User: The target is a bacterial T/G mismatch-specific endonuclease.

Target sequence: MSRIKSRDTKPEIRLRSLLHNLGYRFRLHRKDLPGNPDIVLPKYRKIIFVHGCFWHRHEGCKMAYKVKSNIEKWERKFSQNIRRDKTNKEKLIELGWDVHVIWECETKNDEILLRIINKIFQN

Starting minibinder: GLRSLVEGLEIESVEYVFENVDPEDLEDPDVEEEAMAEFFHRFVELMEENGYDPDDEEVQAELQAFMDAYIDAVEERAEEYRRQ

Expert: All structures and binding effects here are computed estimates that would need confirming by experiment.

User: Before I order a binder with tyrosine in place of His41, tryptophan in place of Met67 and leucine in place of Ile71, tell me: do they hurt binding?

Expert: No, they are predicted to be essentially neutral, so the starting design remains the baseline. Trp67 rests against the target's Phe54 and Trp74, and Leu71 against its Lys73, Trp74 and Lys77, just as the old residues do. Tyr41 adds a contact with target Lys10, but the binder loses a salt bridge from Asp55 and Gln64's hydrogen bonds to the target backbone. The gains and losses may cancel.

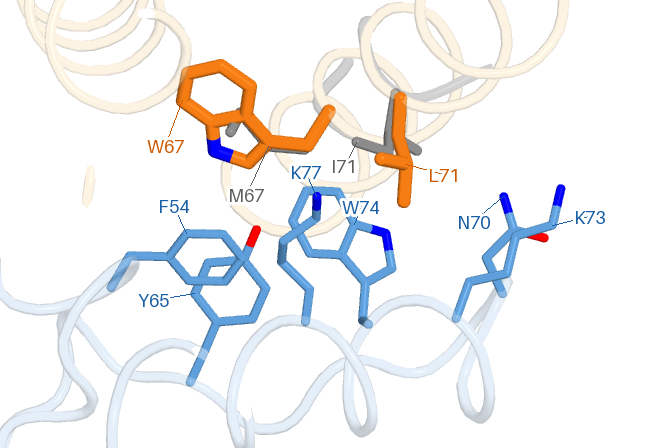
Leucine in place of Ile71 and tryptophan in place of Met67, with old side chains gray, new ones orange, and target residues including Phe54 and Trp74 blue. Here and below, any dashes link polar atoms that lie close in one sampled model; the text goes by what most predictions agree on, which may be fewer bonds.

User: Consider valine in place of Phe40, lysine in place of Gln64 and glutamate in place of Asp72. Do they raise, lower or preserve binding?

Expert: They lower predicted binding. In the baseline, Gln64 hydrogen-bonds to the target's Lys68 and Ser69, Asp72 engages its Asn70 and Lys73, and Phe40 only grazes the surface. The new design has no reliable bound structure. Lysine may be unwelcome beside that lysine-rich loop, but no single mutation can be blamed.

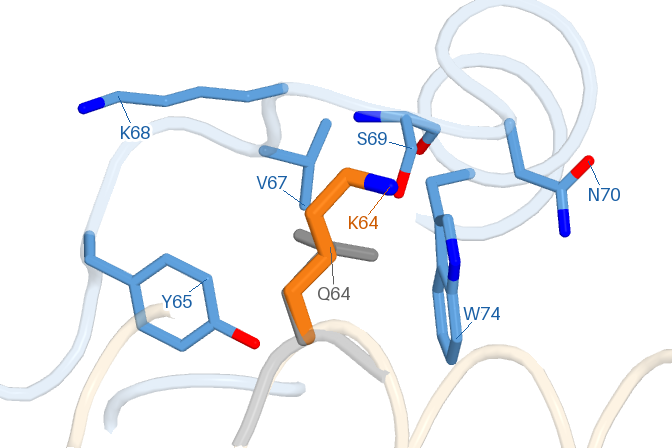
Lysine in place of Gln64, overlaid on the baseline pose near target Val67, Lys68 and Ser69.

User: Can you tell me how binding shifts, if at all, with glutamate in place of Asp68 and lysine in place of Glu75?

Expert: It shifts sharply downward in the prediction. Asp68 hydrogen-bonds to target Ser69 and Trp74, and Glu75 forms a salt bridge with target Lys73. The new contacts are uncertain, but reversing that charge could turn attraction into repulsion, and the longer glutamate may fit poorly.

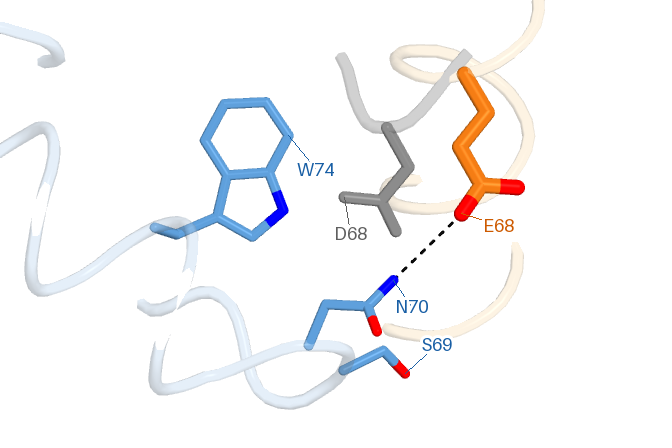
Glutamate in place of Asp68, with target Ser69, Asn70 and Trp74.

User: Does lysine in place of Glu33 leave affinity intact?

Expert: No, predicted affinity drops steeply. Glu33, on the binder's second helix, lies against target Trp55 and hydrogen-bonds to the neighboring His56. Lysine's charged tip cannot accept a hydrogen bond, which may be why no convincing complex emerges.

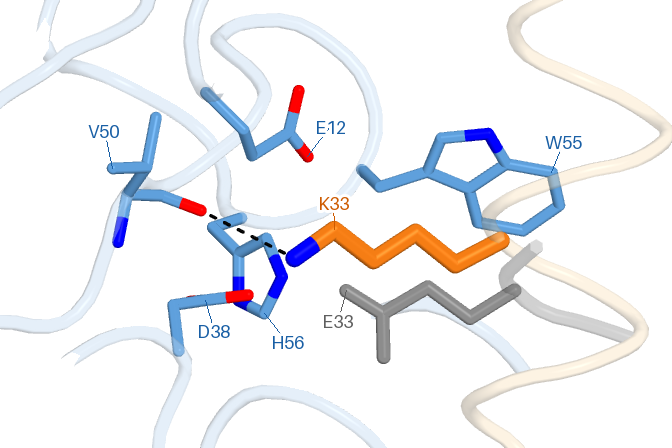
Lysine in place of Glu33, with target Trp55 and His56.

User: Would the design with arginine in place of Glu33 bind less well than the baseline?

Expert: Yes, it is expected to bind far less well, and its placement is unresolved. Arginine can stack on aromatic rings, but like lysine it is a long, positive hydrogen-bond donor. Both results suggest that the site at target His56 prefers an acidic acceptor.

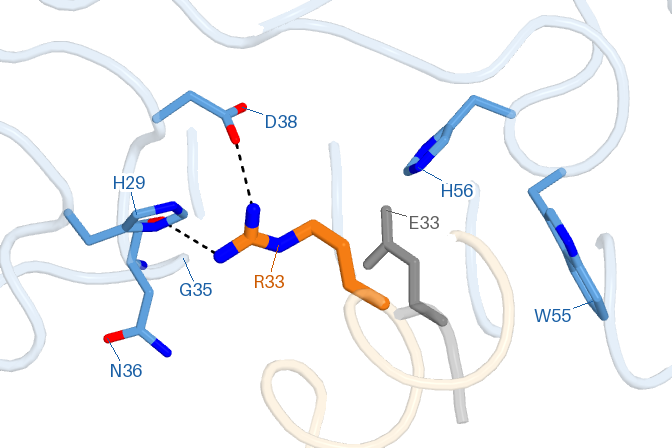
Arginine in place of Glu33, with target Asn36, Trp55 and His56.

User: Before I put tryptophan in place of Pro29 on the order sheet, does it hurt binding?

Expert: Yes, predicted binding suffers. Pro29 sits at the start of the second helix, touching target Arg84. Proline is compact and suits a helix's first turn, so a bulky indole may disturb the fit, though there is no dependable structure to show it.

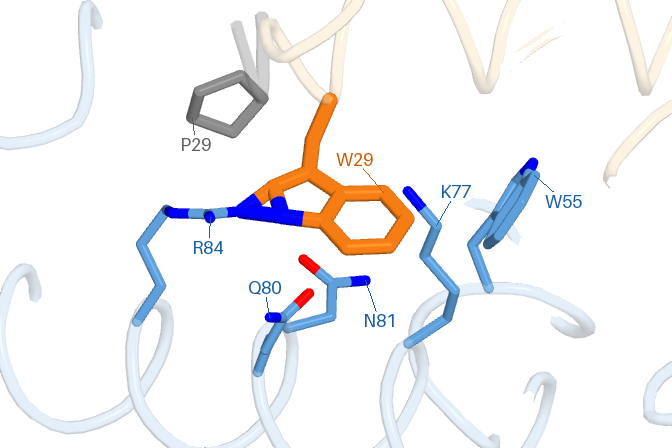
Tryptophan in place of Pro29, with target Trp55, Asn81 and Arg84.

User: Consider serine in place of Asp30, tyrosine in place of Glu38 and aspartate in place of His41. Is binding raised, lowered or preserved?

Expert: Lowered, by the prediction. Asp30 hydrogen-bonds to target Asn36 and Glu38 pairs with target Lys10, while His41 has no regular partner. Removing the salt bridge could contribute, but with the new arrangement unclear, the three effects cannot be separated.

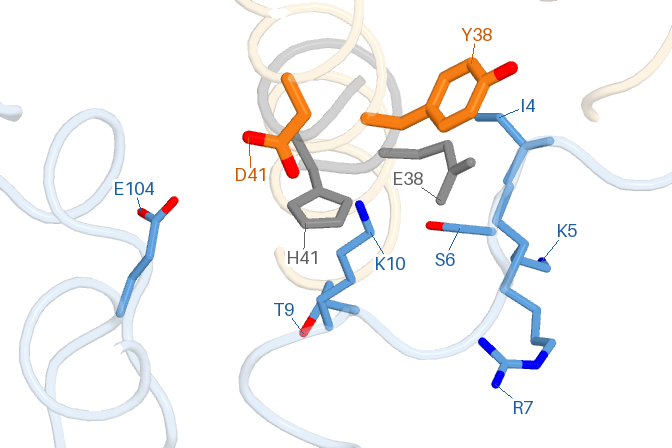
Aspartate in place of His41 and tyrosine in place of Glu38, with target Arg7, Lys10 and Glu104.

User: How does binding shift, if at all, with alanine in place of Asp72?

Expert: Computed binding shifts downward. From the third helix, Asp72 makes a hydrogen bond to target Asn70 and a salt bridge to target Lys73. Alanine's methyl group can do neither, which is the likely cost, although this design cannot be placed reliably.

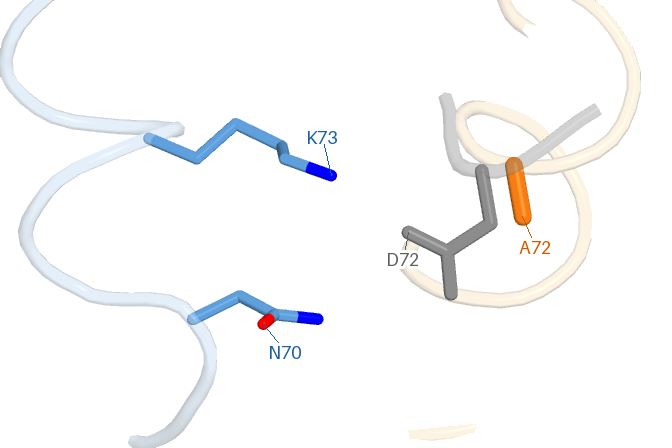
Alanine in place of Asp72, with target Asn70 and Lys73.

User: Do tryptophan in place of Glu48 and glutamine in place of Asp72 leave affinity intact?

Expert: No, modelled affinity falls a long way, and the bound geometry is uncertain. Glutamine can hydrogen-bond but lacks the charge to pair with target Lys73. Glu48 has no lasting target contact, yet replacing it may matter too, since the two mutations both remove negative charge from a binder facing many lysines.

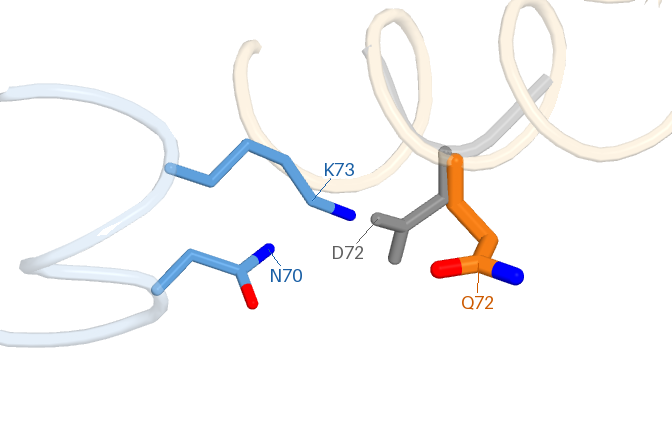
Glutamine in place of Asp72, overlaid on the baseline pose beside target Asn70 and Lys73.

User: Would the design with leucine in place of Asp68 bind less well than the baseline?

Expert: No, it is predicted to bind far better, and it becomes the baseline. Aspartate's hydrogen bonds to target Ser69 and Trp74 give way to leucine packing against target Asn70, Lys73 and Trp74. The indole ring and lysine's hydrocarbon stem plausibly suit a nonpolar neighbor. Other contacts rearrange too: binder Glu57 gains a salt bridge to target Lys68, while binder Leu63 leaves target Tyr65.

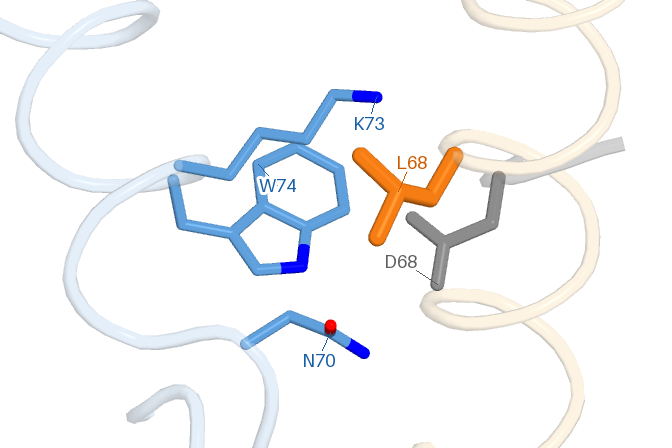
Leucine in place of Asp68, with the old binder overlaid on the new pose near target Asn70, Lys73 and Trp74.

User: Before I order leucine in place of Glu45, does it hurt binding?

Expert: No, the computed effect is essentially neutral, and the baseline stays. Neither residue keeps hold of the target from this second-helix position, so there seems little to gain or lose.

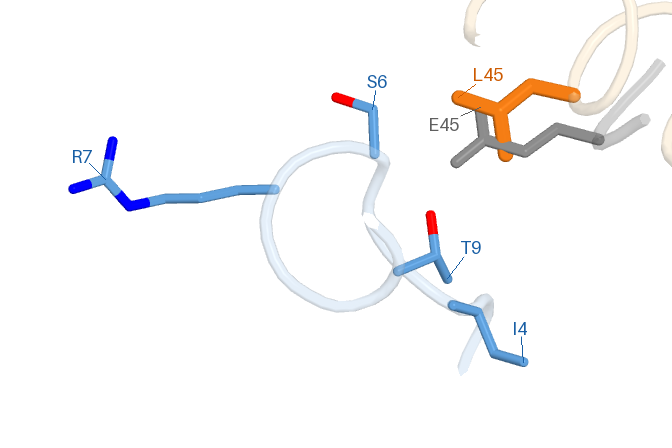
Leucine in place of Glu45, with target Ile4, Ser6 and Arg7.

User: Consider tyrosine in place of Asp30 and phenylalanine in place of Leu63. Do they raise, lower or preserve binding?

Expert: They raise predicted binding, and both join the baseline. Where Asp30 touches only target Asn36, the larger tyrosine spreads across target Gly35, Asn36 and Arg84 and hydrogen-bonds to Asn88. Binder position 63 has no consistent contact before or after. That points toward the tyrosine, but neither mutation is tested alone.

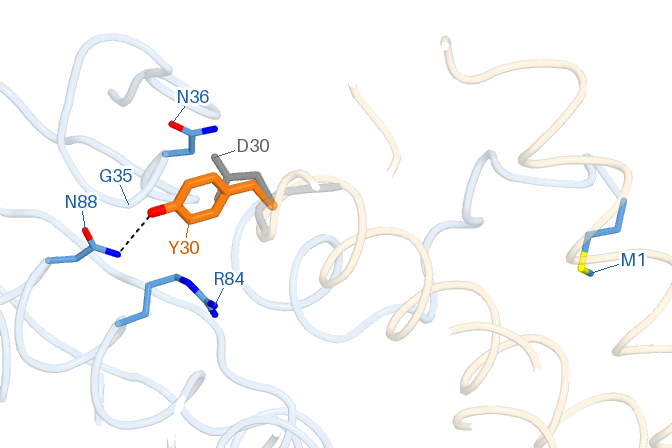
Tyrosine in place of Asp30, with target Gly35, Asn36, Arg84 and Asn88.

User: Can you tell me how binding shifts, if at all, with just leucine in place of Ile71?

Expert: It doesn't shift appreciably in the prediction, so isoleucine stays. In this baseline Ile71 only brushes target Trp55 and Lys77, and leucine brushes Trp55. Exchanging similar nonpolar side chains at so light a contact probably changes little.

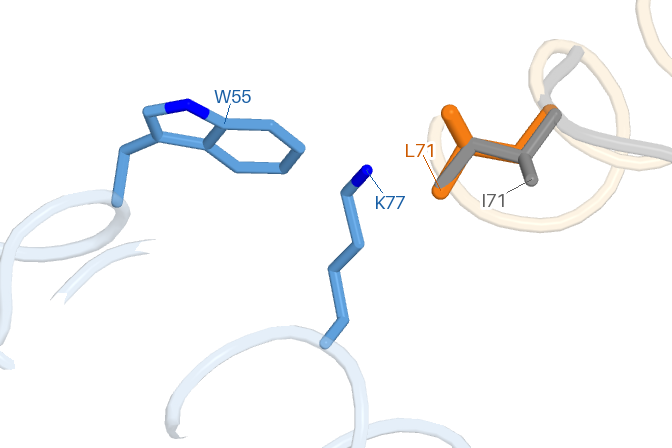
Leucine in place of Ile71, with target Trp55 and Lys77.

User: Do glutamine in place of Arg42 and tryptophan in place of Gln64 leave affinity intact?

Expert: No, expected affinity drops sharply. Arg42 has no stable partner on the target, but Gln64 now nestles against target Phe54, Val67 and Trp74 and hydrogen-bonds to the Lys66 backbone. Disturbing that site is the likelier cause, though the paired mutations yield no trustworthy structure.

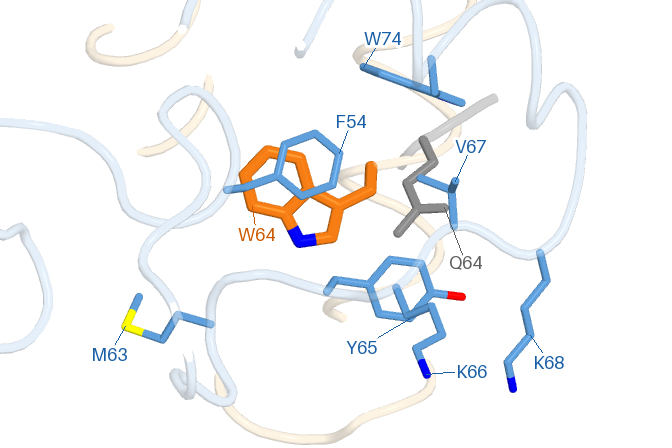
Tryptophan in place of Gln64, with target Phe54, Lys66, Val67 and Trp74.

User: Would the design with phenylalanine in place of Glu45 and threonine in place of Gln60 bind less well than the baseline?

Expert: Yes, less well, as modelled. Phe45 reaches target Ser6, Thr60 keeps glutamine's contact with target Tyr65, and binder Phe40 gains packing against target Met63 and Glu104. These contacts don't explain the decline.

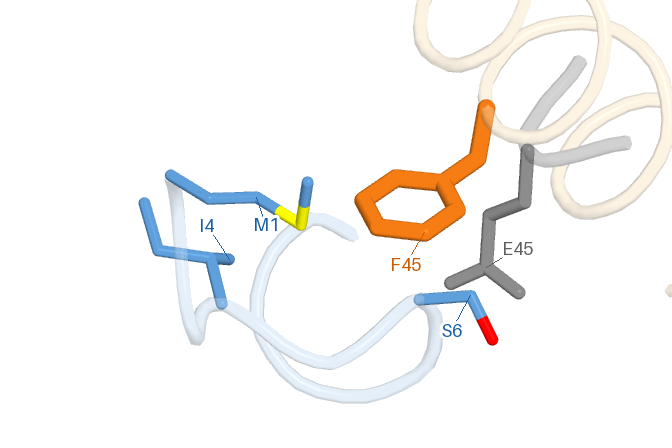
Phenylalanine in place of Glu45, with target Met1, Ile4 and Ser6.

User: Before I order glutamate in place of Ala37, tryptophan in place of Gln64 and leucine in place of Ile71, do they hurt binding?

Expert: No, together they are predicted to be about neutral, and none is carried forward. The binder settles differently. Unlike alanine, Glu37 reaches target Gly52 and Trp55, hydrogen-bonding to the latter's backbone. Trp64 keeps glutamine's partners and adds target Tyr65, Lys68 and Phe78, while Leu71 meets target Lys73, Trp74 and Lys77. Possibly offsetting this, Glu37 approaches the target's like-charged Glu104, and the binder's Tyr30 hydrogen bond and Glu38 salt bridge disappear.

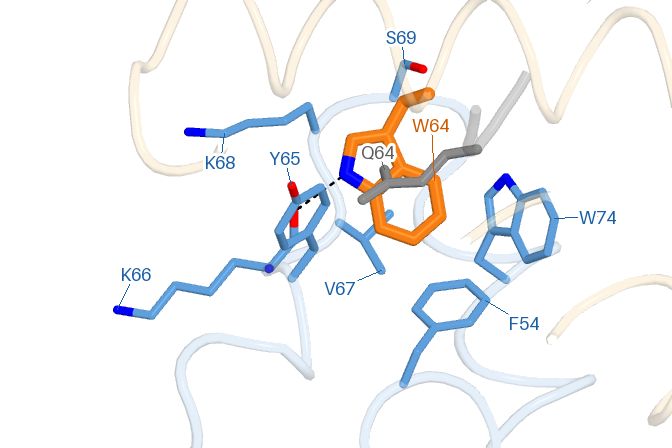
Tryptophan in place of Gln64, with target Phe54, Tyr65, Lys68 and Trp74.

User: Consider tryptophan in place of Gln64 alone. Does it raise, lower or preserve binding?

Expert: It lowers predicted binding greatly, leaving no well-defined complex. The same tryptophan fits between target Phe54 and its neighbors in the previous design, so the large ring may need accompanying mutations that let the binder reposition.

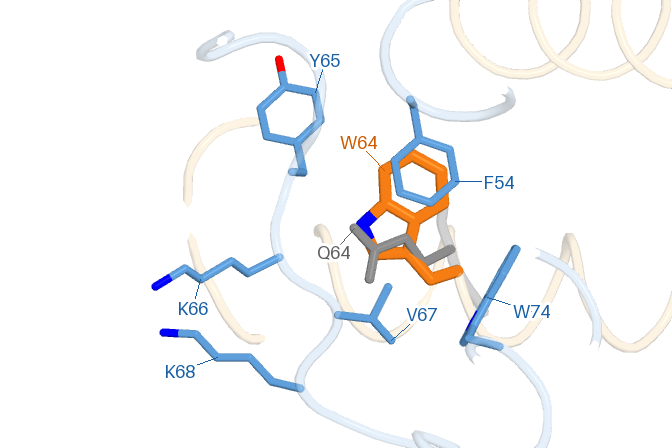
Tryptophan in place of Gln64, with target Phe54, Tyr65, Val67 and Trp74.

User: How does binding shift, if at all, with glutamate in place of Ala37, tryptophan in place of Gln64 and aspartate in place of Leu68?

Expert: Predicted binding shifts upward, and this becomes the baseline. The binder again repositions, at the cost of the same Tyr30 and Glu38 interactions. Glu37 bonds to the target's Trp55 backbone, and Trp64 fills the space bounded by target Phe54, Trp74, Phe78 and the loop from Tyr65 to Lys68. Asp68 trades leucine's packing for hydrogen bonds to target Ser69 and Trp74. Both designs that accommodate Trp64 contain Glu37, suggesting cooperation, and aspartate may suit this arrangement, but neither contribution is isolated.

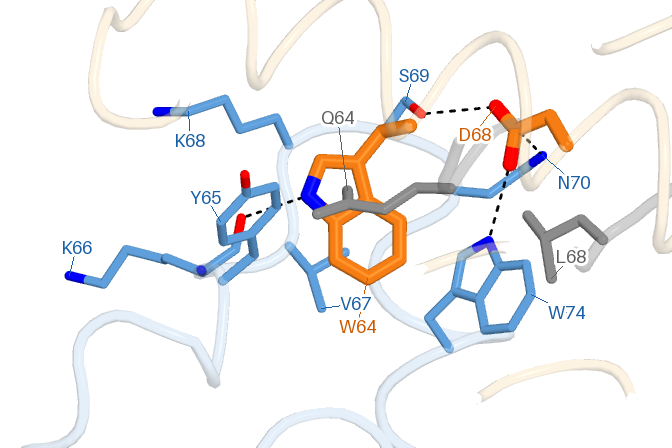
Tryptophan in place of Gln64 and aspartate in place of Leu68, with target Tyr65, Lys66, Ser69 and Trp74.

User: Does leucine in place of Phe40 leave affinity intact?

Expert: No, computed affinity drops, so phenylalanine stays. Phe40 now spans target Phe54, Met63 and Tyr65, whereas the smaller leucine reaches only Phe54. Binder Glu37 also loses its hold on target Gly52 and Trp55, suggesting that the ring helps seat the second helix.

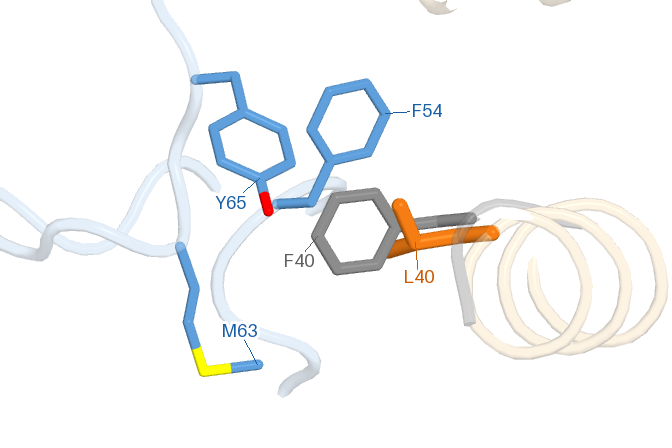
Leucine in place of Phe40, with target Phe54, Met63 and Tyr65.

User: Which design is best overall?

Expert: The current baseline, which is predicted to bind far better than the start and has a confidently modelled interface. It carries tyrosine in place of Asp30, glutamate in place of Ala37, phenylalanine in place of Leu63 and tryptophan in place of Gln64, with position 68 back to aspartate.

Final sequence: GLRSLVEGLEIESVEYVFENVDPEDLEDPYVEEEAMEEFFHRFVELMEENGYDPDDEEVQAEFWAFMDAYIDAVEERAEEYRRQ

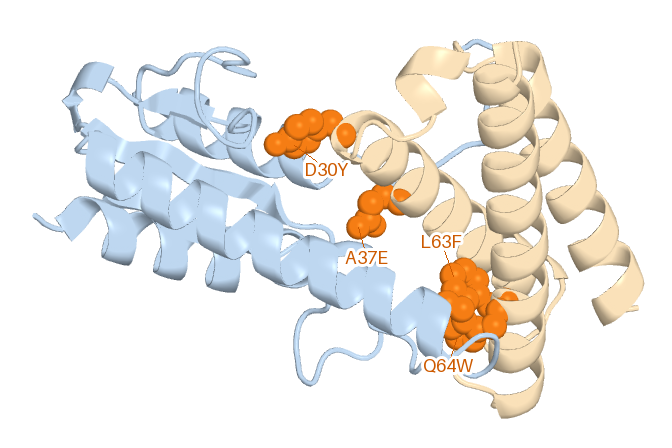
The whole final complex, with the target pale blue, the binder pale orange and side chains that differ from the start as orange spheres.

User: What does this target want from a binder?

Expert: The predictions favor two helices covering the target's Phe54, Trp55, Tyr65 and Trp74, using aromatics at binder positions 40, 63 and 64 and nonpolar side chains at 36, 67 and 71. At the edge, they favor the binder's compact Pro29 and probably its Tyr30.

They also favor acids around that core: binder Glu33 for target His56, Asp72 and probably Glu75 near target Lys73, and Glu37 for the target's Trp55 backbone. Some binder choices depend on context. Leu68 is favored alongside Gln64, while Trp64 does best with Glu37 and Asp68.

The changes to avoid, by these predictions, are a positive charge at binder position 33, tryptophan at 29, losing the acid at 72, shrinking Phe40, and introducing Trp64 on its own.